The target is a TIM-barrel domain-containing protein from Lactobacillaceae.

Target sequence: MHLAYATQTFKALTPYRKTVVAEAVNQGLPAQRPLFMHYPDDDGTYDIQYEYLFGRDLLVAPVYRPGKQAWSTYLPKDNWVHLWTGEHFTGGDTVEVQAPLGQMPVFYRADSAFASLFEKIGAKH

Starting nanobody, numbered sequentially along the chain: QVQLVESGGGLVQPGRSLRLSCAASGYPLFGLMIAWYRQAPGKQRELVASIFLGDVTEYADSVKGRFTISRDNGKNTVYLQMNSLKPEDTAVYYCNVEFTDYWGQGTQVTVSS

This is the structural model for those sequences.
Amino acid sequence: MHLAYATQTFKALTPYRKTVVAEAVNQGLPAQRPLFMHYPDDDGTYDIQYEYLFGRDLLVAPVYRPGKQAWSTYLPKDNWVHLWTGEHFTGGDTVEVQAPLGQMPVFYRADSAFASLFEKIGAKH
Amino acid sequence: QVQLVESGGGLVQPGRSLRLSCAASGYPLFGLMIAWYRQAPGKQRELVASIFLGDVTEYADSVKGRFTISRDNGKNTVYLQMNSLKPEDTAVYYCNVEFTDYWGQGTQVTVSS
Repeated sequence: MHLAYATQTFKALTPYRKTVVAEAVNQGLPAQRPLFMHYPDDDGTYDIQYEYLFGRDLLVAPVYRPGKQAWSTYLPKDNWVHLWTGEHFTGGDTVEVQAPLGQMPVFYRADSAFASLFEKIGAKH
Repeated sequence: QVQLVESGGGLVQPGRSLRLSCAASGYPLFGLMIAWYRQAPGKQRELVASIFLGDVTEYADSVKGRFTISRDNGKNTVYLQMNSLKPEDTAVYYCNVEFTDYWGQGTQVTVSS
């Protein structure tokens, strides 16, 4: 993960990160969540080892195998948008996405209250 | 609820190293932004280093290249490795969970001949 892109994304996510911390502090919800926590009826989420939610609205698929250029990501049934490319997915399926240099694959829920923030972050790189 | 305990401070000569620890109990730190701050006498508390998911780190310009923040999720602990210490690094060092009032009690670092 390239430091410059992650740092800029991290700072831009401040309004969203505040809600994640508030949920952690006030409700005991973990900031990093297994997919089945919010998609318990989706059998495809129960064997996922490397994907997680950051809060309710961001799905993160960290690159764990150096040298891979394409990344297989399971998306639960929902309306997802690839943060970096803007591509839309309806979920319930595994998708293959490129792992751009210095950018971890991240998807946001299209229905999120923060969708406009996420779109802006992705448009700026 | 969350309890943070800083340790590893002390009196050292310029050019030496110290490693600070921030051990947490009551809540796992991974997935949250953990930061080290410092406060010298008569000065405002300032950010020194922070660490977030995926080991994304940020450093104050005054410590870049000399300090390294890291974490051990198995021990629920965040570290600050401080190399090439200078007298201006003298301060009480605190760890904090971003956007919260959760602070440790602080650990004194004194760099003096």

All structures and effects here are computed predictions, and no binding has been measured.

## Mutant 1: CDR1

Leu32Tyr is predicted to weaken affinity for the target. The binder's Leu32 only grazes target Val21, Ala24 and Ala31, and with tyrosine there is no reliable pose. A bulky, polar-tipped ring may fit poorly among these aliphatic residues. The starting design stays as the current lead.

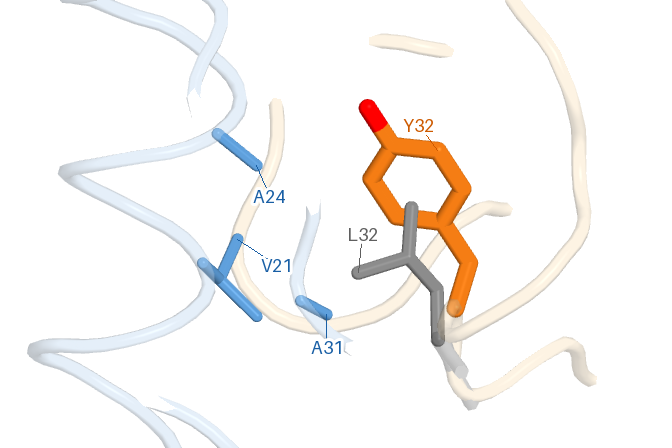
Leu32Tyr laid onto the earlier pose near target Val21, Ala24 and Ala31, with the old side chain gray, the new one orange and target residues blue. Each close-up shows one of several predicted models, with close polar atoms joined by dashes; the text goes by what most predictions agree on, which may be fewer bonds.

## Mutant 2: CDR1 and CDR3

The Phe30His + Phe99Glu mutant is modelled as a worse binder than the current lead. Binder Phe30 hardly meets target Gln32, whereas Phe99 lies against helical Thr14, Arg17, Lys18 and Val21. The mutant cannot be placed with confidence. Glutamate might seem suited to arginine and lysine, but their long carbon stems also offer a surface for a ring. Losing that packing is a plausible cause, though the edits are not separated.

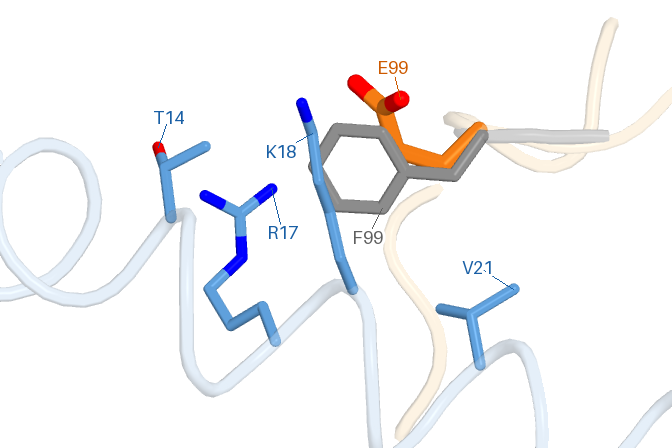
Phe99Glu laid onto the earlier pose beside target Thr14, Arg17, Lys18 and Val21.

## Mutant 3: CDR1

Once Tyr27Asp + Leu32Phe is introduced, predicted binding becomes weaker. Binder Tyr27 packs against target Ala24 and hydrogen-bonds to the backbone of target Leu29, and a short, charged aspartate is unlikely to do both. Phenylalanine again puts a ring at binder position 32. No dependable pose emerges, and either edit could be responsible.

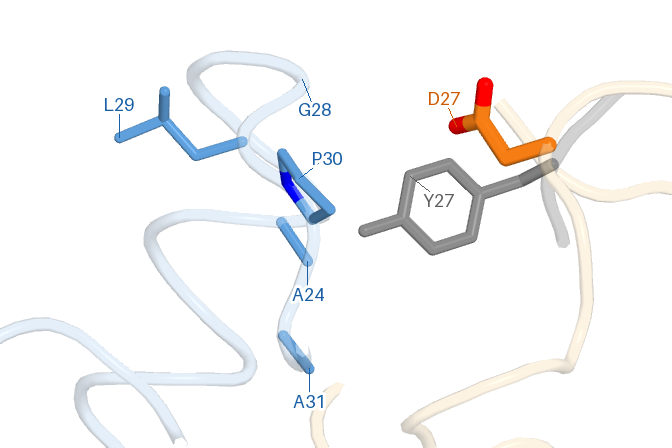
Tyr27Asp laid onto the earlier pose by target Ala24 and the Gly28 to Ala31 loop.

## Mutant 4: CDR2

With Gly54Leu + Val56Tyr in place, the binder is expected to bind better. Binder Gly54 only brushes target Met1, while leucine packs against target Tyr52, on a strand, and Met104, in a loop. Binder Val56 meets target Ala6 and Thr7, while tyrosine spans Leu3, Ala6 and Phe10. The larger side chains probably help by covering more hydrophobic surface. This mutant becomes the current lead.

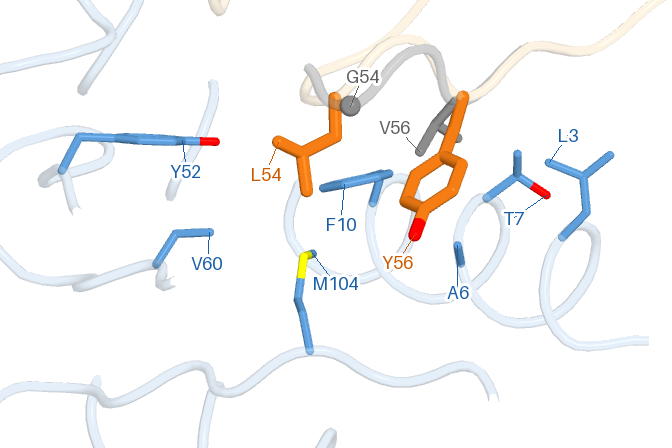
Gly54Leu and Val56Tyr with target Leu3, Ala6, Phe10, Tyr52 and Met104.

## Mutant 5: CDR1

Tyr27Phe + Gly31Tyr gives a much weaker predicted hit than the current lead. Binder Tyr27 now lies along target Ala24, Gly28, Leu29 and Pro30, hydrogen-bonding to the backbone of Leu29 and Ala31. Phenylalanine lacks the hydroxyl for such bonds. Binder Gly31 sits just by target Ala31, Gln32 and Phe54, where a ring may not fit. Without a reliable pose, these explanations cannot be told apart.

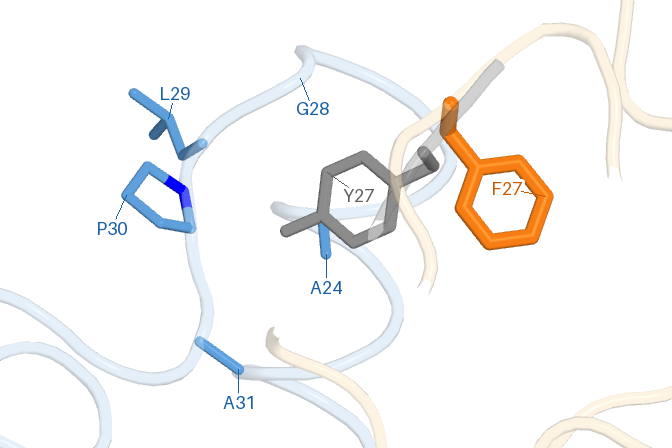
Tyr27Phe by target Ala24 and the Gly28 to Ala31 loop.

## Mutant 6: CDR2 and CDR3

Leu54Gly + Glu98Leu sharply lowers predicted affinity. Glycine gives up the binder's packing against target Tyr52 and Met104, and leucine cannot replace Glu98's salt bridge with target Arg17. The model finds no convincing placement. Leaving the arginine without its charged partner could be costly, but both losses come together here.

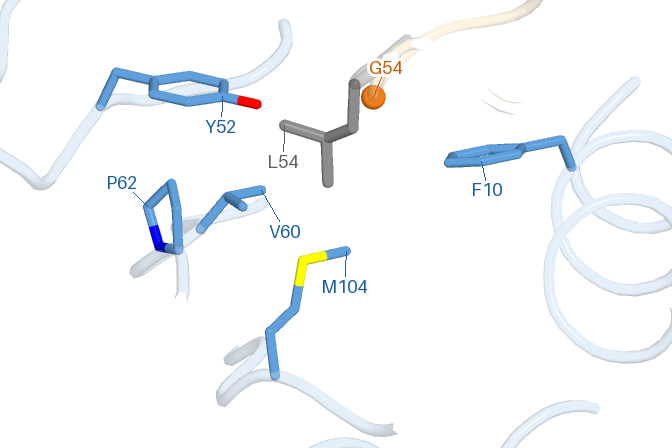
Leu54Gly laid onto the earlier pose near target Tyr52, Pro62 and Met104.

## Mutant 7: CDR2

The Tyr56Val mutant is computed to bind about as well as the current lead. Valine keeps contact with target Ala6 and Phe10 and trades Leu3 for Thr7, while binder Tyr27 slips off target Gly28. Either side chain seems able to cover this patch, which suggests that Leu54 supplied most of mutant 4's gain. The current lead keeps Tyr56.

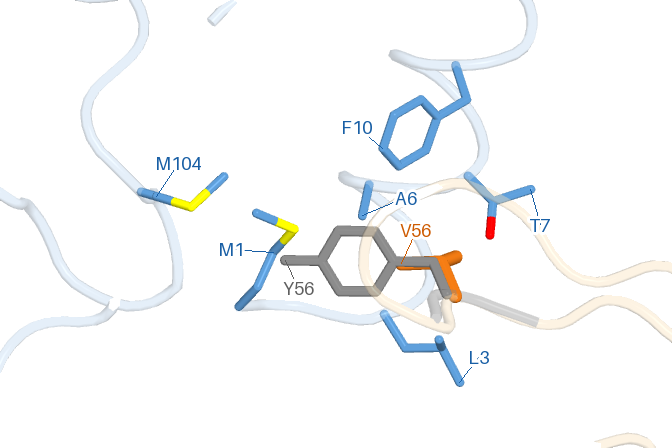
Tyr56Val among target Leu3, Ala6, Thr7 and Phe10.

## Mutant 8: CDR2 and CDR3

Once Phe52Val + Phe99Leu is introduced, the design becomes a weaker binder in the model. At binder position 52, valine keeps target Phe10 but loses Arg17. At position 99, leucine keeps target Thr14, Arg17 and Lys18 but loses Val21.

Elsewhere, binder Met33 gains target Phe10 as Tyr56 loses it, and binder Tyr27 gains target Val25 but loses Gly28 and the hydrogen bond to Leu29. The smaller side chains appear to cover the helical surface less well, though neither is tested alone.

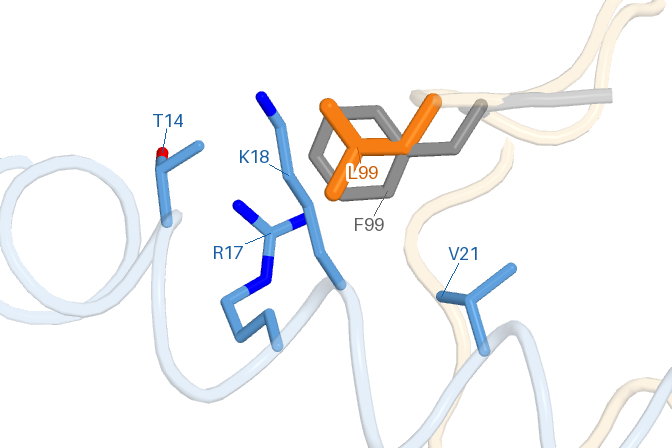
Phe99Leu against target Thr14, Arg17, Lys18 and Val21.

## Mutant 9: CDR2

With Thr57Asn in place, the binder is expected to bind far worse. Binder Thr57 has only marginal contact with target Leu3 and Thr7, so the contacts do not explain why the mutant lacks a reliable pose. The β-branched threonine may help hold CDR2 in shape.

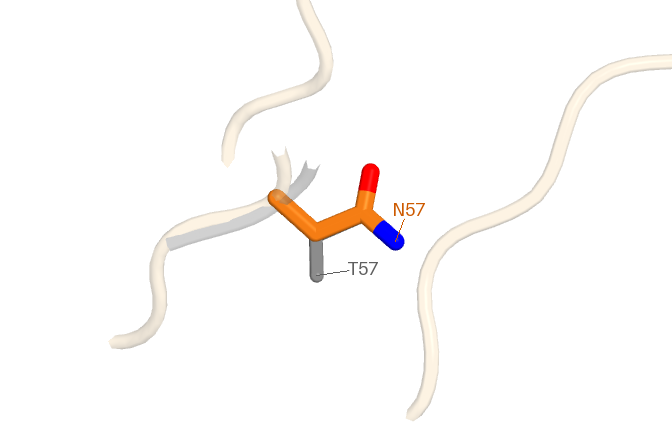
Thr57Asn laid onto the earlier pose, with no target residue close enough to draw.

## Mutant 10: CDR1

Gly31Ala yields a far weaker hit than the current lead, by prediction. Binder Gly31 scarcely touches target Ala31, Gln32 and Phe54, yet an added methyl group leaves no trustworthy pose. Either space is tight or the loop needs a backbone shape that glycine adopts most easily. Gly31Tyr could therefore have been enough to account for mutant 5.

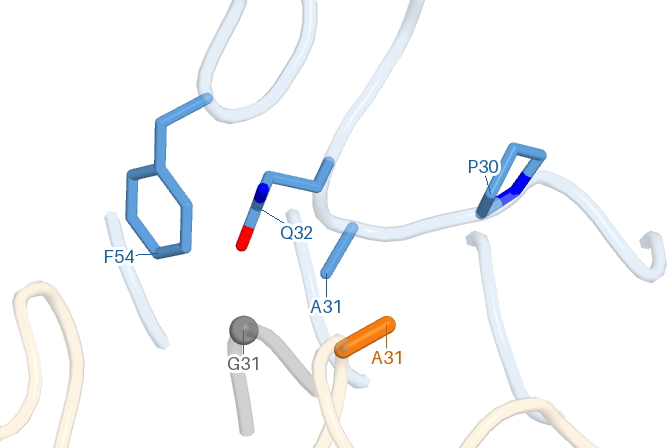
Gly31Ala laid onto the earlier pose near target Pro30, Ala31, Gln32 and Phe54.

## Mutant 11: CDR1 and CDR3

Tyr27Phe + Thr100Ile greatly improves predicted affinity. Binder Phe27 gives up tyrosine's hydrogen bonds to the target loop and packs on target Val25 instead, while binder Pro28 settles against target Ala24, Gly28 and Pro30. In CDR3, Thr100 only skims target Val21 and Val25, whereas isoleucine packs against both.

Binder Leu53 and Tyr56 lose target Phe10, and Tyr56 also loses Ala6. Better hydrophobic cover of the exposed valines probably outweighs these losses, with the credit belonging to the pair of edits. This mutant becomes the current lead.

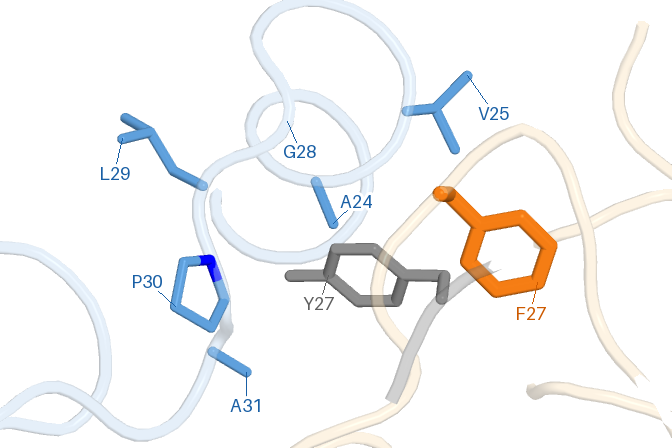
Tyr27Phe with target Ala24, Val25 and the Gly28 to Ala31 loop.

## Mutant 12: CDR3

The Ile100Gly mutant is predicted to be a worse binder than the current lead. Glycine loses target Val25 and barely reaches Val21, and a new contact between binder Leu53 and target Tyr52 does not compensate. This single edit supports the idea that isoleucine's packing on the valines contributes, so Ile100 stays.

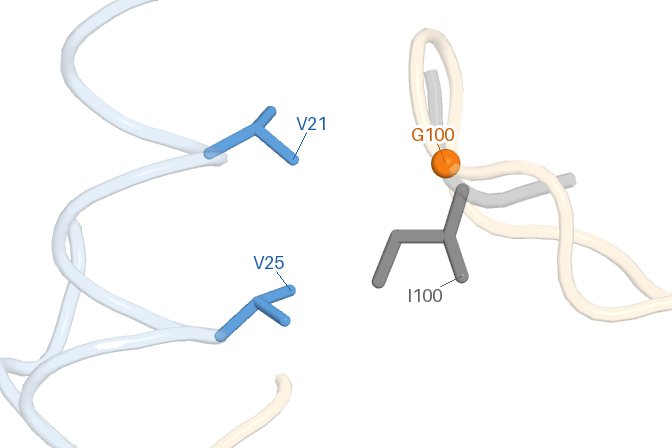
Ile100Gly beside target Val21 and Val25.

## Mutant 13: CDR2

Once Leu54Gly is introduced, modelled binding becomes tighter. The binder loses leucine's packing on target Tyr52, Pro62 and Met104, but the backbone of Gly54 hydrogen-bonds to target Gln32. Binder Phe52 also gains target Phe54, and binder Leu53 gains target Tyr52. Glycine may let CDR2 settle closer to these strand residues.

Leucine seemed useful earlier, so the preference here probably depends on the rest of the interface. The result also points toward Glu98Leu as the trouble in mutant 6, although the background differs. This mutant becomes the current lead.

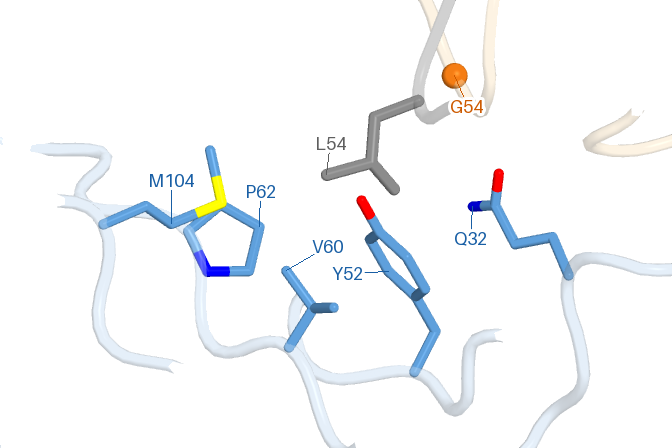
Leu54Gly with target Gln32, Tyr52, Pro62 and Met104.

## Mutant 14: CDR1

With Gly31Asp in place, predicted binding is much worse. The binder leaves its earlier pose, in which Gly31 lies lightly by target Ala31, Gln32 and Phe54, and Asp31 makes a backbone hydrogen bond with target Arg17. As with alanine and tyrosine, the original arrangement appears not to accept a side chain here.

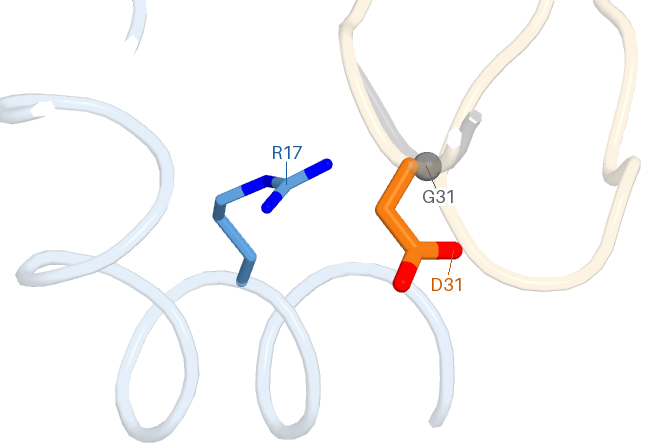
Gly31Asp near target Arg17, with the old binder laid onto the new pose.

## Mutant 15: CDR2

Tyr56His + Glu58Asp is computed to be a much weaker hit than the current lead. Binder Tyr56 now rests on target Leu3 and Met104, a nonpolar patch that may suit histidine less well. Binder Glu58, salt-bridged to target Lys11 in the starting design, has no steady partner by this stage. The mutant has no reliable pose, and an indirect effect of shortening Glu58 cannot be excluded.

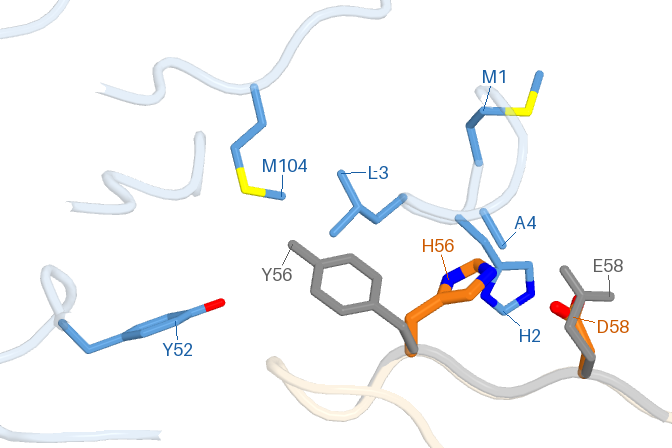
Tyr56His and Glu58Asp laid onto the earlier pose near target Leu3, Tyr52 and Met104.

## Mutant 16: CDR1 and CDR2

Leu32Tyr + Tyr56Gln is predicted to weaken affinity greatly. Binder Leu32 now packs against target Val21 and Ala31, and glutamine replaces Tyr56's ring with a polar amide beside target Leu3 and Met104. No convincing pose remains. Leu32Tyr was already unfavorable alone in the starting design, so glutamine's share is unknown.

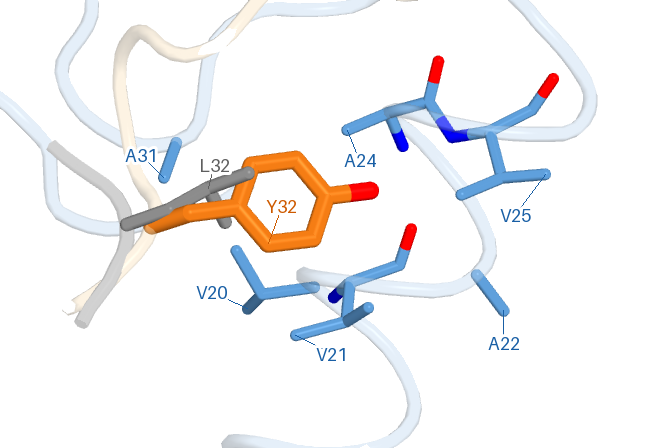
Leu32Tyr laid onto the earlier pose among target Val21, Ala24, Val25 and Ala31.

## Mutant 17: CDR1

The Pro28Ser mutant is expected to bind worse than the current lead. Binder Pro28 fits against target Ala24, Gly28 and Pro30, while serine keeps only Pro30. The hydrogen bond from binder Gly54 to target Gln32 also disappears. Proline probably supplies both nonpolar surface and a stiffness that helps position the binder.

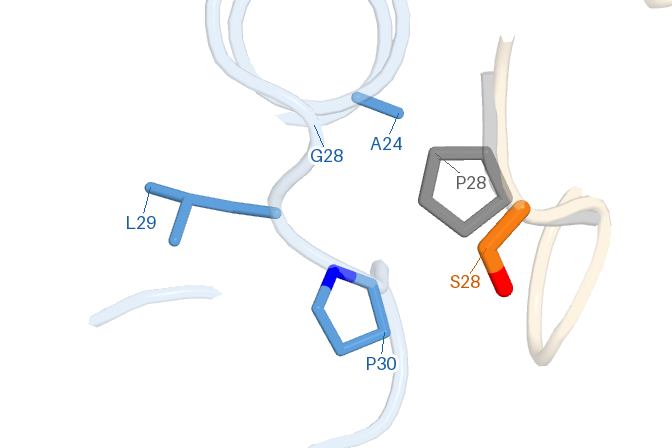
Pro28Ser with target Ala24, Gly28, Leu29 and Pro30.

## What the target wants from a binder

The best design overall is mutant 13, which differs from the start by Tyr27Phe + Val56Tyr + Thr100Ile. It is predicted to bind far better than the starting design, with moderate confidence in the modelled interface.

Final sequence: QVQLVESGGGLVQPGRSLRLSCAASGFPLFGLMIAWYRQAPGKQRELVASIFLGDYTEYADSVKGRFTISRDNGKNTVYLQMNSLKPEDTAVYYCNVEFIDYWGQGTQVTVSS

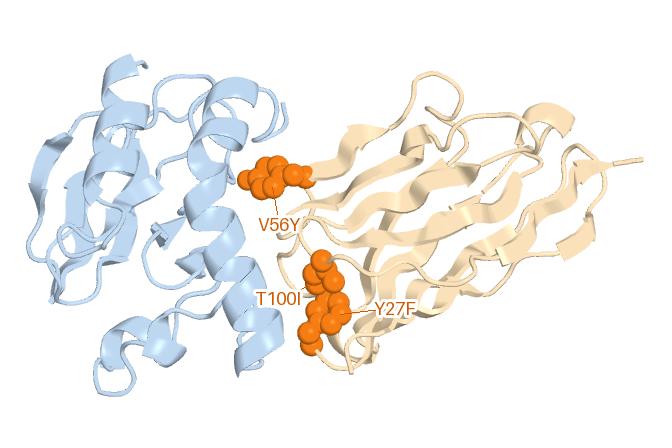
The final complex, with the target pale blue, the binder pale orange and side chains that differ from the start as orange spheres.

The predictions favor hydrophobic cover of the target's helical face. Binder Phe99 spans target Thr14 to Val21, Ile100 covers Val21 and Val25, Leu32 meets Val21, and framework Val2 adds to Val25. Binder Met33 and Phe52 cover target Phe10. Alongside this packing, an acidic residue at binder position 98 pairs with target Arg17.

At the target's Gly28 to Gln32 loop, the predictions favor a close backbone fit. Binder Pro28 packs against it, Phe30 and Gly54 make backbone hydrogen bonds to it, and position 31 stays glycine. Phenylalanine at binder position 27 is favored in combination with Ile100. In CDR2, Leu53 covers target Tyr52 and Phe54, and Tyr56 covers Leu3 and Met104, though valine served equally at 56 in an earlier background.

The predictions argue against a side chain at binder position 31, a ring at 32, serine at 28, asparagine at 57 and glycine at 100. Less certainly, since these edits came only in pairs, they disfavor shrinking Phe52, replacing Phe99 or Glu98, and putting histidine or glutamine at 56.